The target was a bacterial DUF4411 family protein.

Target sequence: MKVATLVAQAQGMKTGAMEEFLKGADPWLIAKALTSGATVVTHEVRNLDAKRKFIIPNLCEQLNVPYMNTFELLHHLNARFVLP

Starting minibinder sequence: MKNFEIEILIKRLRKNIISFTIYYRGKVFRFIVRGDSEEAGEEEKEFLIEILRKLDGGPRFIFEEEDN

Co-folded model of the target and the binder:
Amino acid sequence: MKVATLVAQAQGMKTGAMEEFLKGADPWLIAKALTSGATVVTHEVRNLDAKRKFIIPNLCEQLNVPYMNTFELLHHLNARFVLP
Amino acid sequence: MKNFEIEILIKRLRKNIISFTIYYRGKVFRFIVRGDSEEAGEEEKEFLIEILRKLDGGPRFIFEEEDN
Repeated sequence: MKVATLVAQAQGMKTGAMEEFLKGADPWLIAKALTSGATVVTHEVRNLDAKRKFIIPNLCEQLNVPYMNTFELLHHLNARFVLP
Repeated sequence: MKNFEIEILIKRLRKNIISFTIYYRGKVFRFIVRGDSEEAGEEEKEFLIEILRKLDGGPRFIFEEEDN
């Protein structure tokens, strides 16, 4: 519910952005990551001025959920483990 | 007998959402990937598994059933 509350309280969003976002799996994804302590892997790019739709990086930052793209993930794994 | 320093638990949470949990030397790192479709999610999972297979020591993969 925290994700839905945050989305419902957002200001300046394009009409229908909340409804479109809440229809999909992304609210569930972010909520699950928050409760399980997981990092969200996404290719969406942070854009604090995004008004056309809700995007994962912006919500993750507001909820203090860590996120990274696939390149960043591979770098993180390589820093912990030796890769060829 | 192979010494498994890295264990990786893979769990499908929804059709297009897969969770990875990496256990290494008593530490835990979790991440969740999402595809735009069930097929895209499966492709991302297989891509990451291929990369993870090459970690030093050859990790042990554990596949769990979906939660309800």

All structures and binding outcomes described here were predicted computationally, and none came from an assay.

In the variant with leucine in place of Tyr24, lysine in place of Arg30, histidine in place of Glu44 and leucine in place of Phe47, predicted recognition of the target was poorer than in the parent, the best design so far. Leu24 added target Arg80 to its Phe81 contact, and Lys30 kept arginine's contacts. Binder helix positions 44 and 47 remained peripheral. Binder Phe29 lost target Thr39 and Leu73, which may have contributed, although no replacement could be singled out.

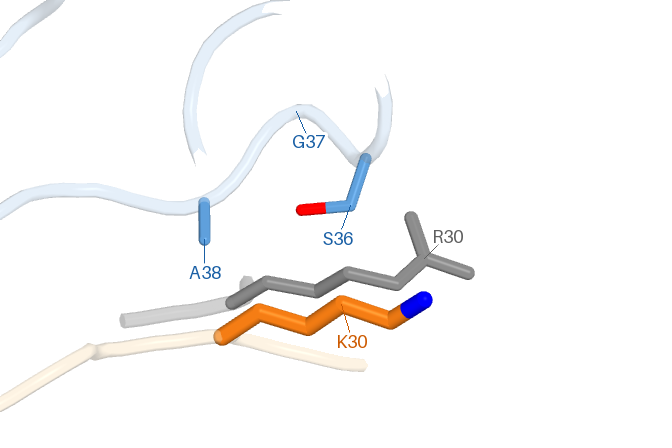
Lysine (orange, new) in place of Arg30 (gray, old), with target Ser36, Gly37 and Ala38 (blue). The close-ups each come from a single predicted structure, whose polar contacts are dashed; the text follows the consensus of the predictions, so the two can differ.

With alanine in place of both Ile6 and Leu55, tyrosine in place of Arg14 and aspartate in place of Glu44, predicted binding fell sharply. No reliable complex was obtained. Ile6, on the binder's first strand, and Leu55, in a loop, had both rested against target Phe81, so shortening them plausibly removed hydrophobic support for that ring.

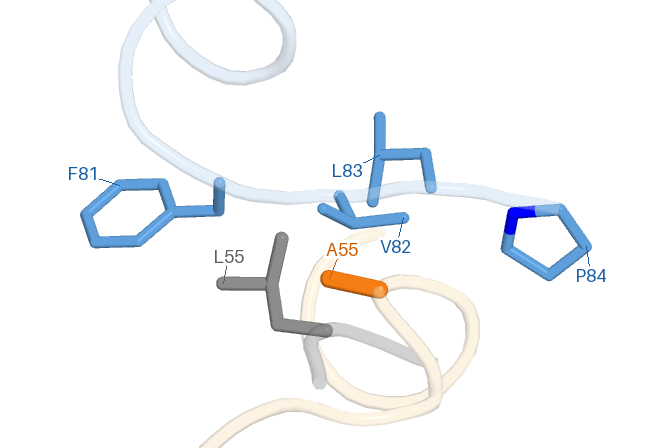
Alanine in place of Leu55, overlaid on the parent's pose, with target Phe81 through Pro84.

Following the introduction of tryptophan in place of Phe29, computed affinity decreased relative to the parent. Phe29, on the binder's third strand, had touched target Thr39, Leu73 and His76. Tryptophan lay against target Arg80 and Phe81 instead, suggesting that the larger ring did not fit the original site.

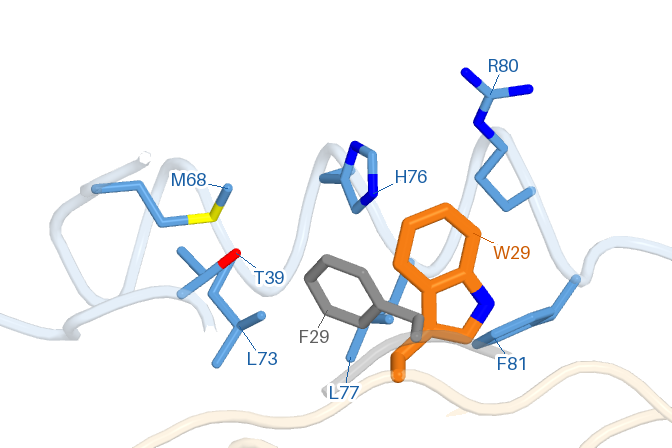
Tryptophan in place of Phe29, with target Thr39, Leu73, His76, Arg80 and Phe81.

In the variant with tyrosine in place of Phe31, the binder's modelled hold on the target was stronger. This third-strand ring kept target Thr39, Val41 and Leu73, reached Leu77 and hydrogen-bonded to His76. Binder Arg34 also gained a backbone hydrogen bond with target Val41 and a salt bridge with target Glu44, while binder Phe29 moved to target Arg80. The benefit may have reflected better seating of the whole strand as well as the added hydroxyl. This variant became the parent.

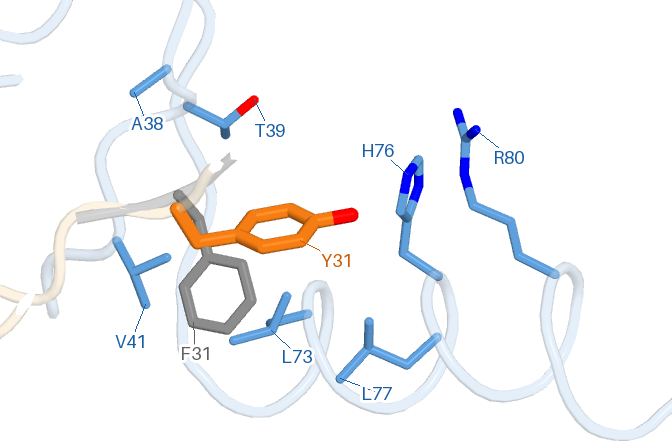
Tyrosine in place of Phe31, with target Thr39, Val41, Leu73, His76 and Leu77.

Of the parent and the variant with isoleucine in place of Val33, neither was predicted to bind appreciably better. Both side chains are beta-branched, which suits a strand, and both met target Val41. The extra carbon found no new partner, and valine was retained.

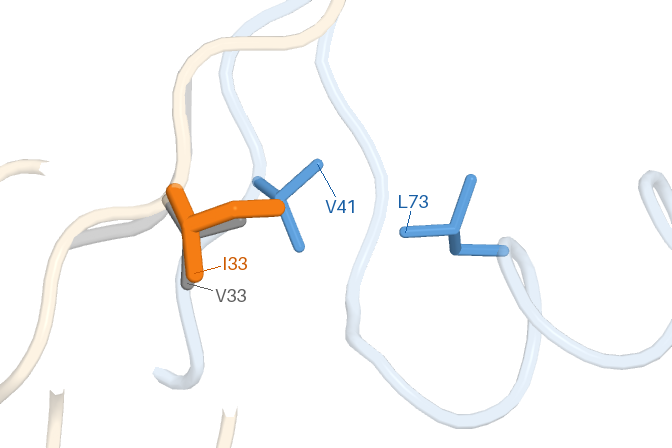
Isoleucine in place of Val33, with target Val41 and Leu73.

For leucine in place of Asn3, methionine in place of Leu13, tryptophan in place of Phe29 and histidine in place of Arg34, the prediction was greatly weakened binding. The binder could not be placed with confidence. Histidine, shorter and mostly neutral, was unlikely to preserve the salt bridges from Arg34 to target Asp26 and Glu44, and the tryptophan had already been unfavorable alone.

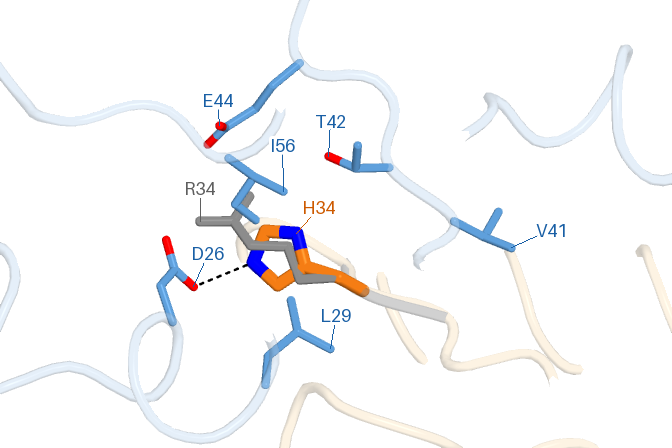
Histidine in place of Arg34, with target Asp26, Leu29, Glu44 and Ile56.

In the variant with alanine in place of Arg30 and valine in place of Ile51, predicted recognition was far poorer than in the parent. Position 30 lost its packing against target Ser36 and Ala38 and its backbone hydrogen bond with Thr39, whereas helix residue Val51 still met target Leu74. The binder shifted, and its Arg14 and Ile17 left target Trp28. A long side chain at position 30 may have helped keep the binder and target strands paired.

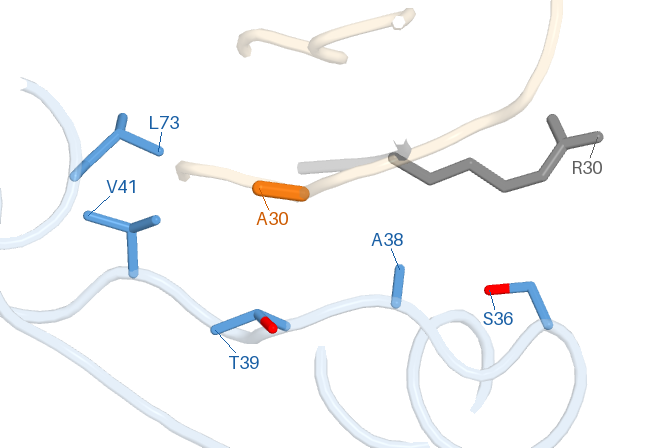
Alanine in place of Arg30, with target Ser36, Ala38 and Thr39.

With leucine in place of Ile32 and lysine in place of Ile51, predicted binding rose. Leu32, on the third strand, kept target Leu29, Lys32, Ala33 and Ala38, and Lys51 still lay against target Leu74, presumably through its aliphatic stem. Binder Ile22, Phe47 and Leu52 gained target Leu77, Phe71 and Leu74, respectively. This broader coverage of the target helix apparently outweighed the loss of the hydrogen bond from binder Tyr31 to target His76. Both replacements were carried forward.

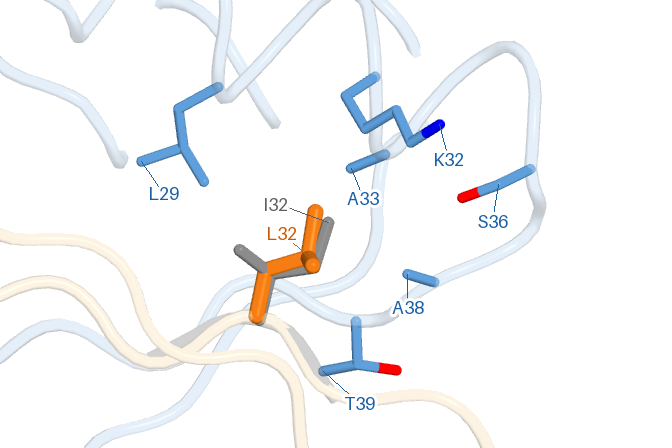
Leucine in place of Ile32, with target Leu29, Lys32, Ala33 and Ala38.

After valine was put in place of Leu48 and glutamate in place of Leu52, computed affinity decreased steeply, and no dependable pose emerged. On the parent's helix, Leu48 had covered target Thr70, Leu73 and Leu74, and Leu52 had also met target Leu74. A shorter side chain and a negative charge together probably suited this largely nonpolar surface poorly.

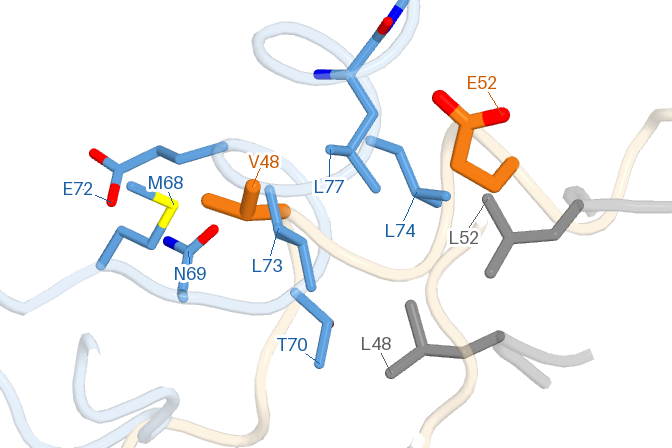
Valine in place of Leu48 and glutamate in place of Leu52, overlaid on the parent's pose, with target Thr70, Leu73 and Leu74.

In the variant with proline in place of Asp56, the binder's modelled hold was essentially unchanged. This loop position exchanged target Leu83 for neighboring Val82, near the chain's end, suggesting a loosely constrained contact. The parent was kept.

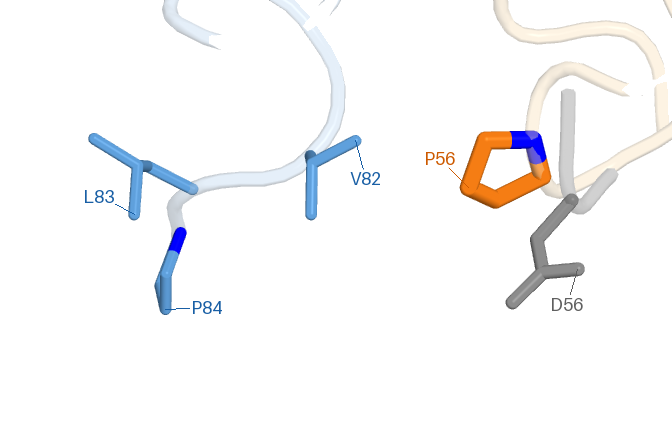
Proline in place of Asp56, with target Val82, Leu83 and Pro84.

Between the parent and a variant with phenylalanine in place of both Ile6 and Tyr31, isoleucine in place of Val33 and aspartate in place of Glu44, the better predicted binder was the variant. Phe6 still met target Phe81, and Ile33 target Val41. Phe31 kept all of tyrosine's contacts, the hydroxyl having already lost its target partner. Asp44 rested against target Thr70, where glutamate had hydrogen-bonded to His43 and Thr70. Binder Phe29 gained target Leu77, and binder Phe47 gained target Thr70. Closer packing may explain the result, but no replacement could be credited alone. All four were carried forward.

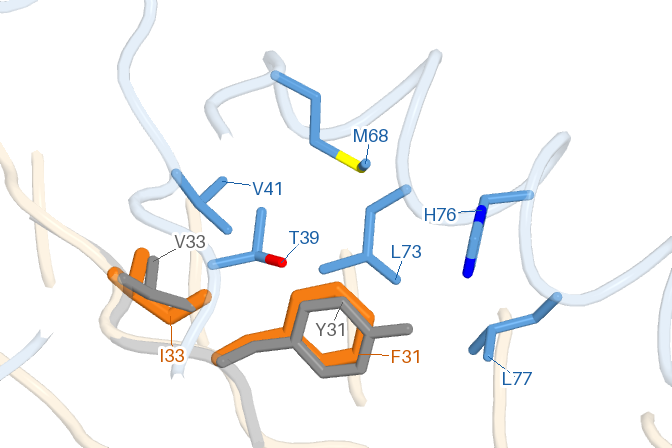
Phenylalanine in place of Tyr31 and isoleucine in place of Val33, with target Thr39, Val41, Leu73 and Leu77.

For isoleucine in place of Phe29 and phenylalanine in place of Arg34, the prediction was much weaker binding than the parent's. Ile29 only grazed the target, where the ring had engaged target Leu77, Arg80 and Phe81. Phe34 preserved the backbone hydrogen bond and nonpolar contacts but could not form salt bridges with target Asp26 and Glu44. Either loss may have mattered.

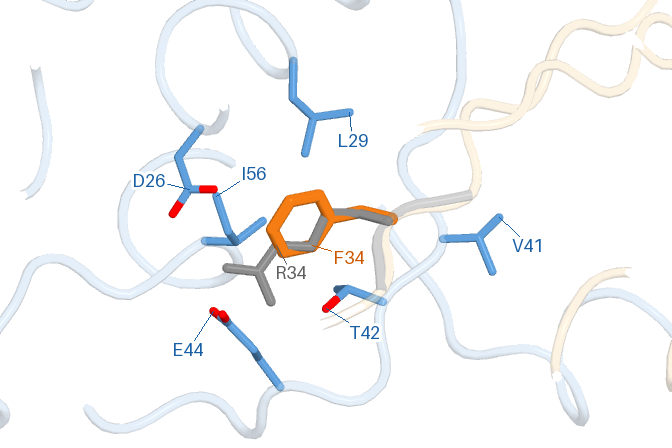
Phenylalanine in place of Arg34, with target Asp26, Leu29, Glu44 and Ile56.

In the variant with phenylalanine in place of Ile33, glutamine in place of Arg34, leucine in place of Phe47 and valine in place of Leu48, predicted recognition was far poorer. Phe33 reached target Leu73 and Gln34 hydrogen-bonded to target Thr42, but the salt bridges disappeared and the binder moved. On its helix, Leu47 retained only target Leu74, and Val48 made merely glancing contact. The new interactions apparently could not offset the lost charge and helix packing.

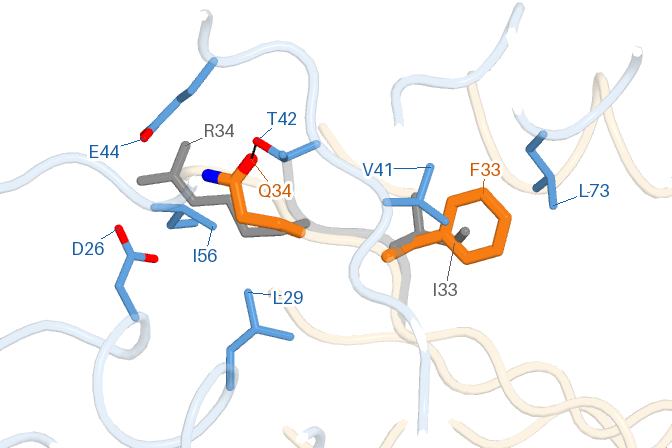
Glutamine in place of Arg34 and phenylalanine in place of Ile33, with target Asp26, Thr42, Glu44 and Leu73.

With proline in place of Arg14 and alanine in place of Arg34, predicted binding fell far below the parent's. Proline, generally ill suited to strands, lost target Trp28. Ala34 kept only its backbone hydrogen bond with target Val41, again suggesting that the arginine side chain mattered there.

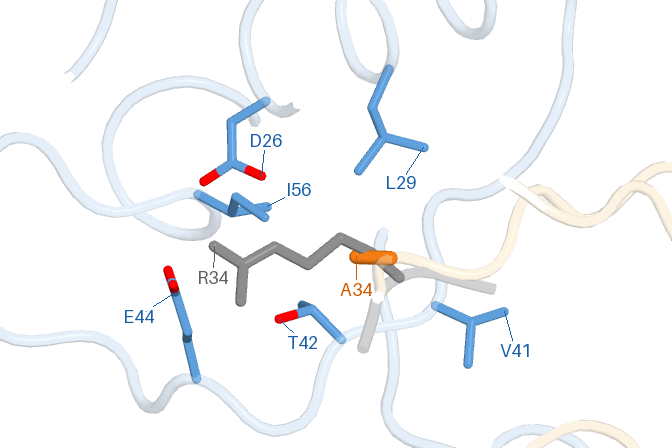
Alanine in place of Arg34, with target Asp26, Val41 and Glu44.

Following the introduction of proline in place of Leu13 and tyrosine in place of Phe31, computed affinity decreased. Neither position changed partners, so direct contacts did not explain this, and tyrosine did not regain its bond to target His76. Proline may have strained the first strand, while several binder contacts with the target helix rearranged.

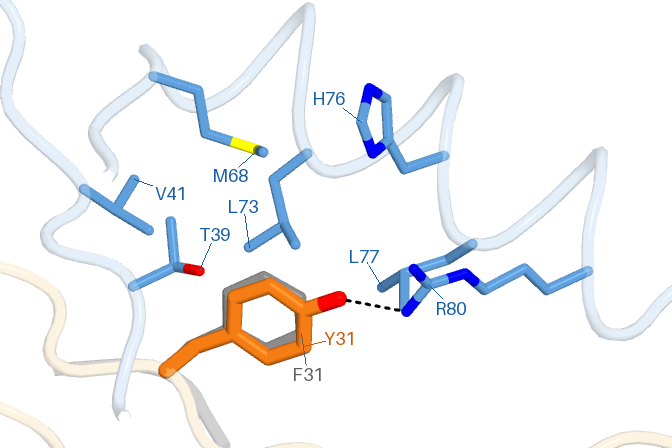
Tyrosine in place of Phe31, with target Thr39, Val41, Leu73, His76 and Leu77.

In the variant with arginine in place of Ile17, the binder's modelled hold was much weaker. This second-strand position still touched target Trp28 and Leu29 and even gained a salt bridge with target Asp26. The contacts offered no clear cause, but arginine may have been costly to bury against those nonpolar residues, or may have competed with binder Arg34 for the aspartate.

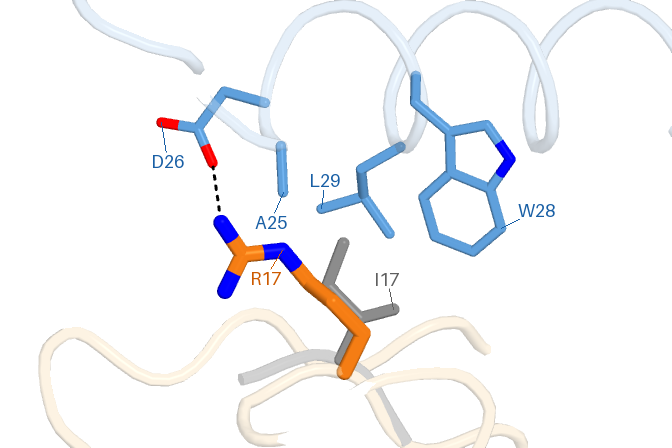
Arginine in place of Ile17, with target Ala25, Asp26, Trp28 and Leu29.

Of the parent and a variant with glutamate in place of Phe6, leucine in place of Tyr24, tryptophan in place of Phe31 and tyrosine in place of Phe47, the parent was predicted to bind better. Trp31 added target His76 and Leu24 added target Arg80, but Tyr47 lost target Thr70, and binder Phe29 lost target Leu77 and Phe81. The bulky tryptophan may have displaced its neighbor, and Glu6 set a charge against target Phe81, although these effects were not separated.

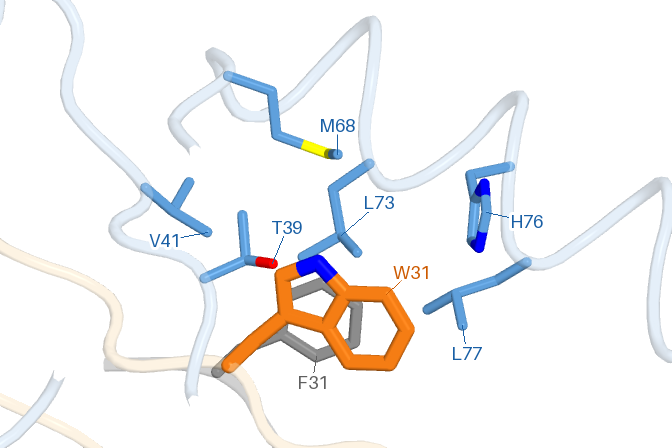
Tryptophan in place of Phe31, with target Thr39, Val41, Leu73, His76 and Leu77.

The best design overall, predicted to bind far better than the start, carried phenylalanine in place of Ile6, leucine in place of Ile32, isoleucine in place of Val33, aspartate in place of Glu44 and lysine in place of Ile51. Its interface was modelled with confidence.

Final sequence: MKNFEFEILIKRLRKNIISFTIYYRGKVFRFLIRGDSEEAGEEDKEFLIEKLRKLDGGPRFIFEEEDN

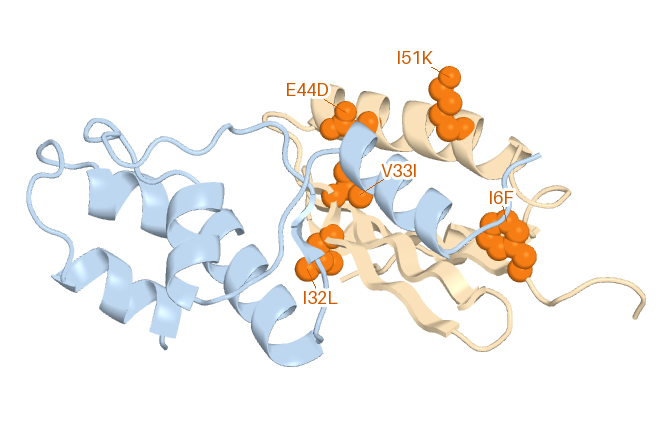
The final complex, with the target pale blue, the binder pale orange and side chains differing from the start as orange spheres.

Taken together, the predictions favored a binder whose third strand paired with target Thr39 and Val41 through the backbone of positions 30, 32 and 34. Along that strand they favored phenylalanine at 29, a long side chain at 30, phenylalanine or tyrosine at 31 depending on context, aliphatic residues at 32 and 33, and arginine at 34 to bridge target Asp26 and Glu44. Nonpolar packing flanked the strand: binder Ile17 met target Trp28 and Leu29, binder Phe47, Leu48 and Leu52 covered the target helix around Leu74, and binder Phe6, Tyr24 and Leu55 gathered around target Phe81.

Tryptophan at binder position 29 and arginine at 17 were each disfavored alone. Removing Arg34, shortening Arg30 or Leu48, placing glutamate at 6 or 52, and putting proline in the first strand also appeared best avoided, although each was examined only alongside other replacements.